# Substitutions in a minibinder against a Comamonas DUF3168 protein

The target was a DUF3168 domain-containing protein from Comamonas, possibly one domain of a longer chain. Its site comprised a helix near the N-terminus and the proline-rich loop that follows.

Target sequence: MTLSQIKALLESKLIAMPGVLPTAFENVPFKPPDGPYQACYHLVNSPVDLGIEGTLTEERGILQITLRYPEGKGRQVTDAMADQIKQHFKAAQIIPGPGFRIELNKTPSVSSGMPDEGRWTVPVSISWEAYPT

Starting 89-residue minibinder: SREARLLERIAEEVVRLYAEGRLNAQLPPREVGSRLLAVALSASGDELYATVLDESGPVREQFPASGLSEEEAREHIRAVAERVAAALQ

In silico complex, binder last:
């Protein structure tokens, strides 16, 4: 398994969500719309070796989705979208990959919204773990 | 080529979705050559984003959500297909 494969599987799951917002991906040109959009980026943790001999390695990280809605329209629209993302990435899911699996073992966390550059921003963090199979 | 024909079919399917006003849609994952492609349309305001994604990352085209002829929309989607085809080489 590679980080490239893991990232692609997570991103593919994201864009498969019904009603997914236009998404700014890492290091991809993106012209923000006037309406809502989201930013997607990866926080990859140090790998965890499994077993005594260190022959198995687990990758861990966070897929972070930051909602960016027009400011001044209240919190309900971002609450609803965050809830939809939480359901799409709810715990107890397995994403199969070639020779590995990604496990979503935790309910996604939603951080407090805050204004940023004329936007109402709400971070949603999705913890993932990848294991060889 | 077979890959080019499959990309053309994907492009026509996206153009059909645009013409039908279905601007928030996901296509079933598709095999093109040795790659598995994920495809989505996402709209916000007046902008439409067509995203094609595989192991090498996303390729995206942005264009107006309305007001294009089918021919104009097809040109934008063909541009995505051409970038994907280049990445297959």
């Amino acid at each position: 398994m590679t980080l490239s494969q893991i990232k692609a599987l997570l991103e593919s799951k994201l864009i498969a969500m019904p009603g997914v917002l236009p998404t700014a991906f890492e290091n991809v040109p993106f012209k923000p719309p006037d309406g809502p959009y989201q930013a997607c980026y990866h926080l990859v943790n140090s790998p965890v070796d499994l077993g005594i001999e260190g022959t198995l390695t687990e990758e861990r990280g966070i897929l972070q989705i930051t909602l960016r809605y027009p400011e001044g329209k209240g919190r309900q629209v971002t609450d609803a979208m965050a809830d939809q993302i939480k359901q799409h990435f709810k715990a107890a899911q397995i994403i199969p990959g070639p020779g590995f699996r990604i496990e979503l073992n935790k309910t996604p966390s939603v951080s407090s919204g805050m204004p940023d550059e004329g936007r109402w921003t709400v971070p949603v963090s999705i913890s993932w773990e990848a294991y060889p199979t | 080529s077979r890959e080019a024909r499959l990309l053309e079919r994907i492009a026509e399917e996206v153009v059909r979705l645009y013409a039908e006003g279905r601007l928030n849609a996901q296509l079933p994952p598709r095999e093109v050559g040795s790659r598995l492609l994920a495809v989505a349309l996402s709209a916000s305001g007046d902008e439409l984003y067509a995203t094609v994604l595989d192991e090498s990352g996303p390729v995206r085209e942005q264009f107006p959500a309305s007001g294009l002829s089918e021919e104009e929309a097809r040109e934008h989607i063909r541009a995505v297909a051409e970038r994907v085809a280049a990445a297959l080489q």

All structures and outcomes here were predicted by computer, not measured. Each mutant was compared with the template, meaning the best design up to that point. Substitutions always refer to the binder.

## Y49->Q

Y49, on binder strand 4, lay against target P22, F30 and P33 and hydrogen-bonded to the backbone of target K31. The calculation disfavored glutamine here. No reliable binding geometry emerged, probably because a flexible amide cannot replace the broad face that an aromatic ring offers to prolines.

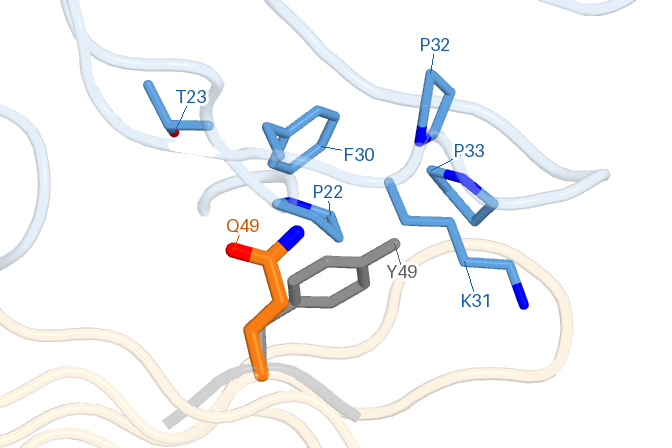
Y49->Q overlaid on the template's pose near target P22, F30, K31 and P33, with the old side chain gray, the new one orange and target residues blue. Each close-up shows one of several predicted models, with close polar atoms joined by dashes; the discussion ignores those that don't recur across predictions.

## L53->V

L53, also on strand 4, touched E11, S12 and I15 of the target helix. Valine was strongly favored, and this mutant became the template.

V53 contacted target A8, E11 and I15. Binder T51 and P58 gained contacts with target F25 and E11, respectively, while the backbone of binder E55 lost its hydrogen bond to target S4. Valine is shorter and well suited to strands, and it may have let the sheet settle closer to the helix.

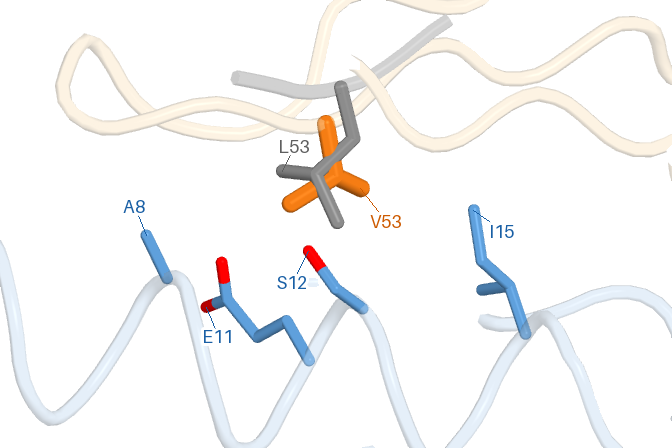
L53->V beside target A8, E11, S12 and I15.

## S44->N

On strand 3, S44 nestled against target P22 and P33 and hydrogen-bonded to the target backbone at P36. Asparagine was heavily disfavored. The binder could not be placed with confidence, suggesting that this niche had little room for a larger polar group.

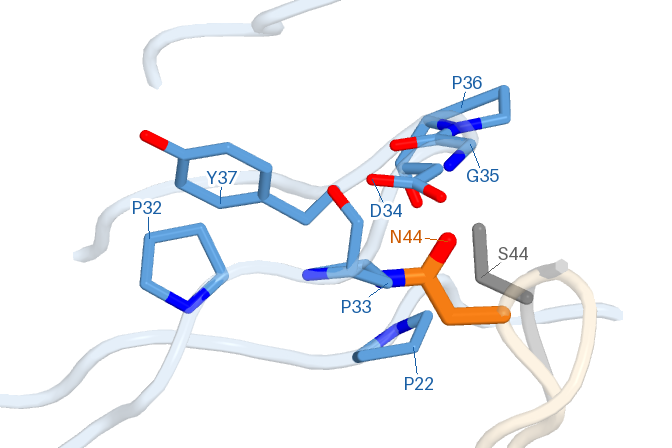
S44->N overlaid on the template's pose near target P22, P33 and P36.

## S42->E

S42, on the same strand, touched target P22 and made a hydrogen bond to the backbone of target V20. Glutamate was disfavored by a wide margin, leaving the complex uncertain. Its carboxylate cannot donate a hydrogen bond and may have sat poorly beside the loop's carbonyl oxygens.

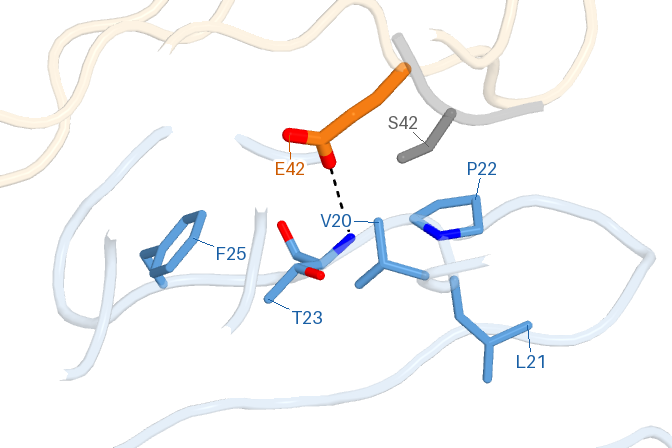
S42->E beside target V20, L21 and P22.

## Y49->L

Leucine replaced the tyrosine that spanned target P22, F30 and P33 and bonded to K31. The calculation strongly disfavored the mutant and gave no dependable pose. Hydrophobicity alone apparently could not stand in for a flat ring bearing a hydroxyl.

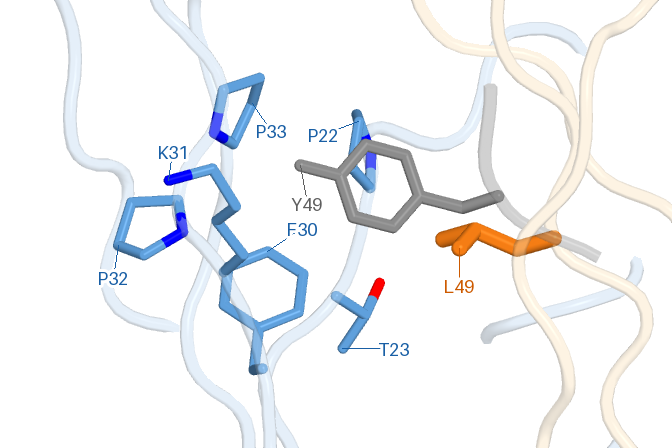
Y49->L beside target P22, F30, K31 and P33.

## G57->R

G57, in a binder loop, only grazed target E11. Arginine was sharply disfavored. Although it could in principle pair with that glutamate, no convincing complex was predicted. The loop may have needed glycine's backbone freedom or small size.

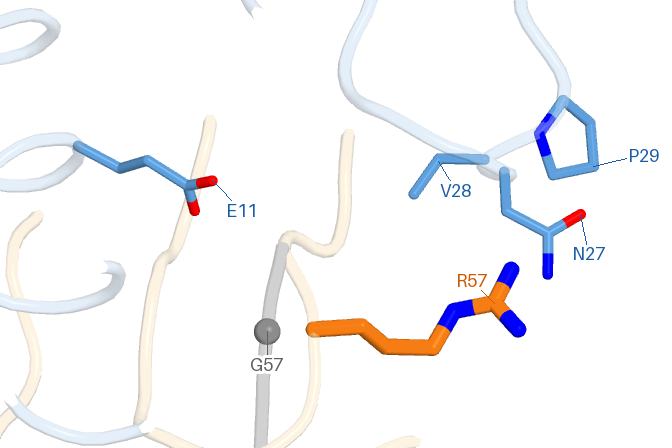
G57->R near target E11, N27, V28 and P29.

## V53->H

The template's V53 rested on target A8, E11 and I15. Histidine in its place was strongly disfavored, and the binder's position became uncertain. A bulkier, more polar ring probably fitted badly against the helix.

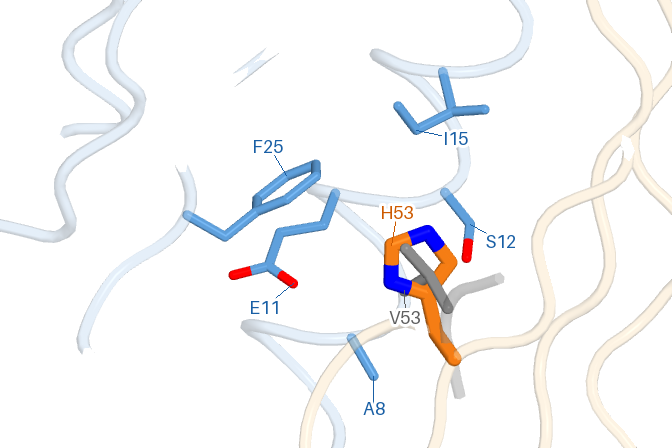
V53->H beside target A8, E11, I15 and F25.

## Y49->P

Proline was substituted for the strand 4 tyrosine that met target P22, F30, K31 and P33. The mutant was heavily disfavored and lacked a trustworthy pose. Besides removing the aromatic ring, proline eliminates a backbone NH and may have distorted the sheet.

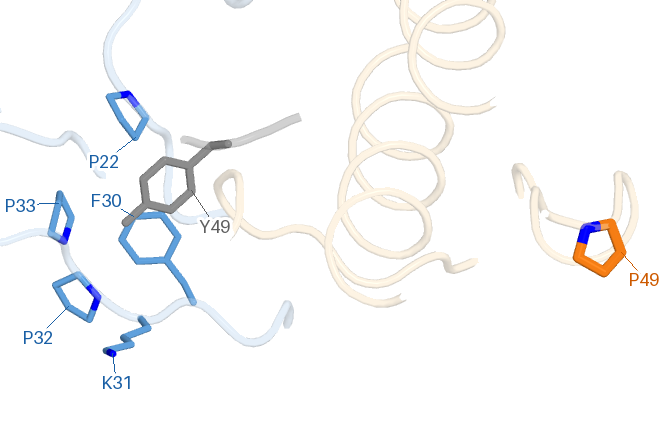
Y49->P overlaid on the template's pose near target P22, F30 and P33.

## S44->Y

Tyrosine replaced the serine that touched target P22 and P33 and bonded to the P36 backbone. The calculation disfavored it by a large margin, with no reliable placement. As with asparagine, crowding was the likely cause.

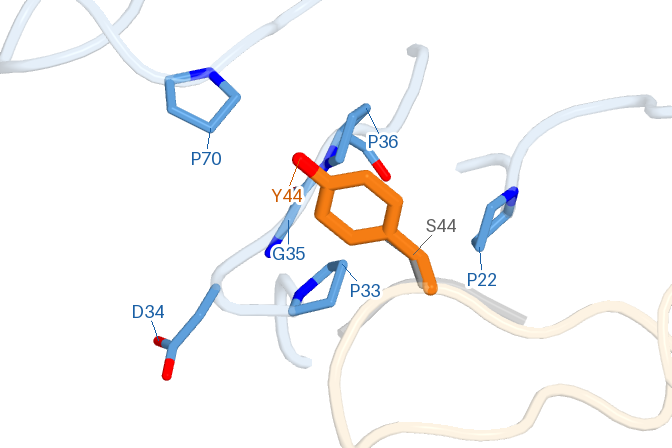
S44->Y overlaid on the template's pose near target P22, P33, G35 and P36.

## L48->A

L48, on strand 4, had no persistent contact with the target. Alanine was favored and was carried forward.

A48 likewise made no steady contact. Binder E55 now touched target S4 but lost its hydrogen bond to Q5, and binder S42 lost its bond to target V20. These shifts did not explain the gain, which may have arisen within the binder's own fold.

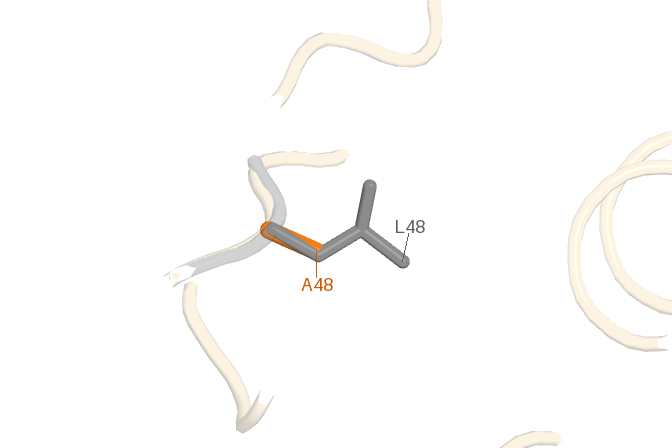
L48->A, with no target residue near enough to be drawn.

## Y49->W

Tryptophan replaced Y49, which combined contacts on target P22, F30 and P33 with a hydrogen bond to K31. It was strongly disfavored.

W49 still touched those nonpolar residues, but the hydrogen bond was gone. Binder E55 and P58 lost their contacts with target S4 and E11, and binder R60 its bond to target T23. The larger ring, lacking a hydroxyl, seemed to disturb the fit across the site.

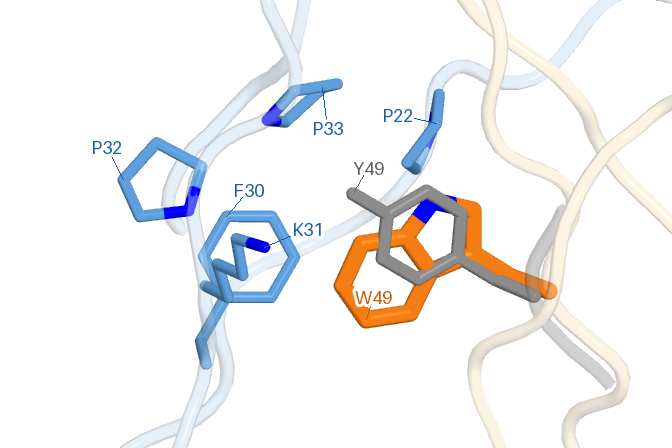
Y49->W beside target P22, F30, K31 and P33.

## V39->D

V39, on strand 3, made only marginal contact with target I15. Aspartate was sharply disfavored, and no credible pose resulted. Being charged and a poor strand former, it may have destabilized the binder itself.

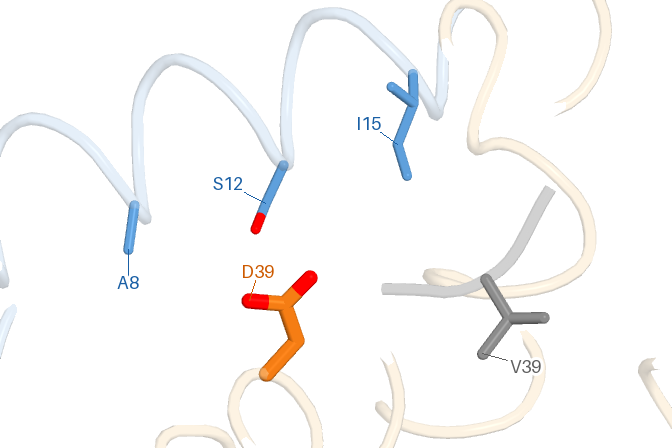
V39->D overlaid on the template's pose near target A8, S12 and I15.

## A40->V

The next residue on strand 3, A40, sat against target I15. The calculation heavily disfavored valine. V40 kept that contact and binder E55 regained its bond to target Q5, but binder T51 parted from target F25. The extra methyl groups plausibly propped the surfaces apart.

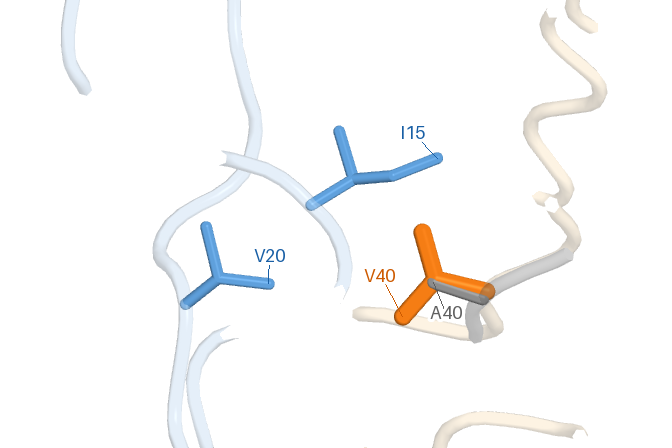
A40->V beside target I15 and V20.

## V53->F

In this template, V53 touched target E11 and I15. Phenylalanine was strongly disfavored and yielded no well-defined complex. Together with leucine and histidine, it suggested that size mattered here even for nonpolar side chains.

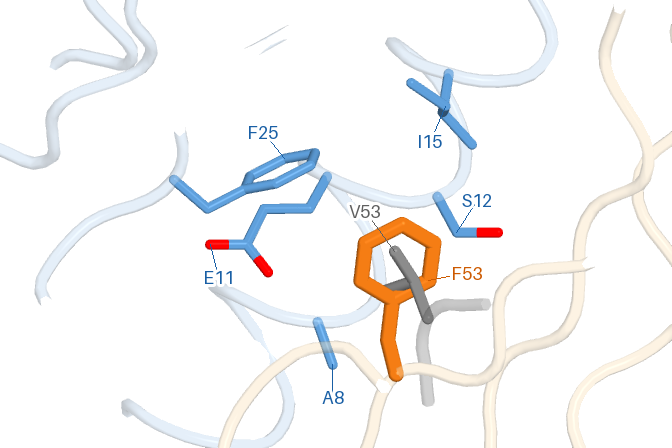
V53->F beside target A8, E11, I15 and F25.

## A43->S

A43, on strand 3, just brushed target P22. The calculation favored serine, which entered the template. S43 made equally little contact, and binder Q26 lost its hydrogen bond to the backbone of target M17, so the contacts left the improvement unexplained.

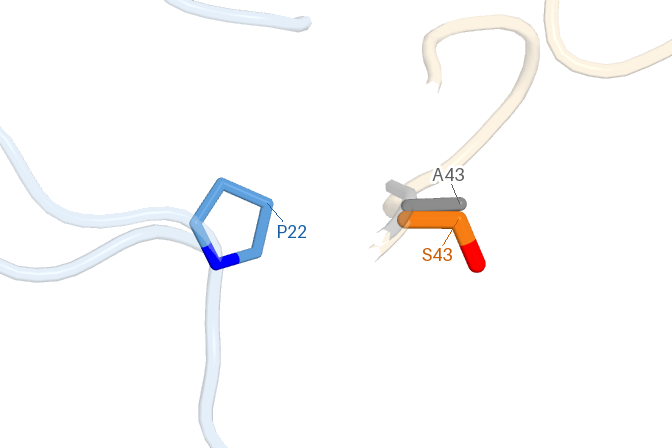
A43->S near target P22.

## Y49->L with A48 and S43

Leucine was tried again at position 49, where tyrosine still met target P22, F30 and P33 and bonded to K31. It was disfavored by a wide margin.

This time a pose was predicted, with L49 reaching only target P22. Binder Q26 recovered its bond to target M17, and binder S42 and S44 gained contacts with target V20 and G35, while binder R60 lost its bond to target T23. The gains apparently could not make up for tyrosine's reach and hydrogen bond.

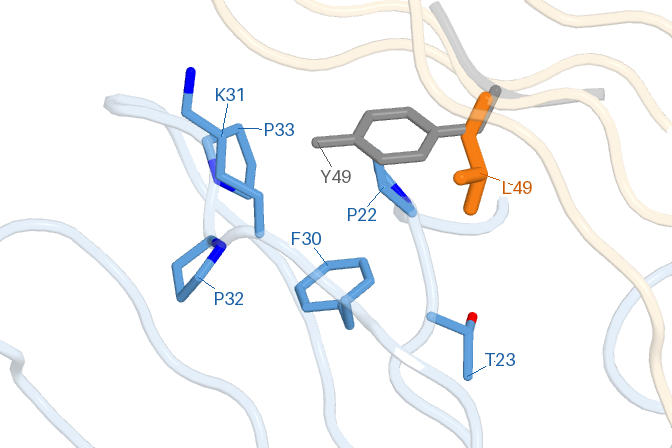
Y49->L near target P22, T23, F30 and P33.

## R60->Q

R60, on strand 5, hydrogen-bonded to the target backbone at T23 and P29 and lay against target F30. Glutamine was favored and was retained.

Q60 kept the T23 bond, gave up P29 and F30, and touched target F25. Binder Q26 gained bonds to the backbone of target I15 and M17, and binder T51 reached target I15. The shorter, neutral side chain may have allowed closer seating while still donating a hydrogen bond.

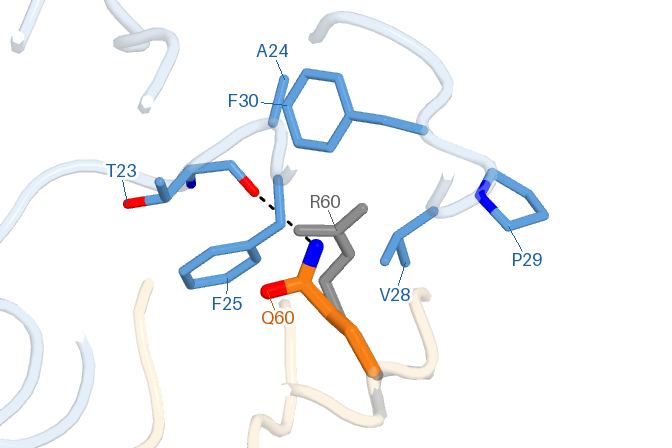
R60->Q beside target T23, F25, P29 and F30.

## L53->V/L48->A/A43->S/R60->Q

The best design combined these four substitutions. The calculation strongly favored it over the start, and its interface was predicted with confidence.

Final sequence: SREARLLERIAEEVVRLYAEGRLNAQLPPREVGSRLLAVALSSSGDEAYATVVDESGPVQEQFPASGLSEEEAREHIRAVAERVAAALQ

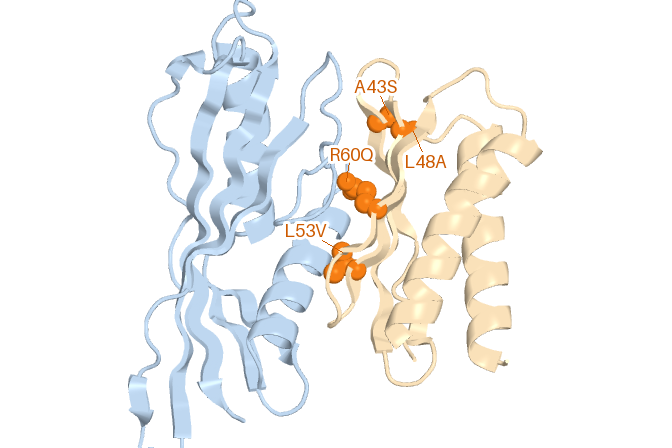
The final complex, with the target pale blue, the binder pale orange and the side chains of A43->S/L48->A/L53->V/R60->Q as orange spheres.

## What this target wants from a binder

Against the target's proline-rich loop, the predictions favored tyrosine at binder position 49, covering target P22, F30 and P33 while bonding to the K31 backbone. Small serines were preferred alongside it at 42 and 44. Glutamine was favored over arginine at 60, and binder Q26 and Q62, which were never varied, also bonded to the target backbone.

Against the target helix, especially I15, the predictions favored compact nonpolar side chains: alanine at binder position 40 and valine at 53. Binder A48 and S43 helped despite making little or no contact.

The changes to avoid, by these predictions, were added bulk at binder positions 40, 42, 44 and 53, loss of the tyrosine at 49, and the charged substitutions V39->D and G57->R.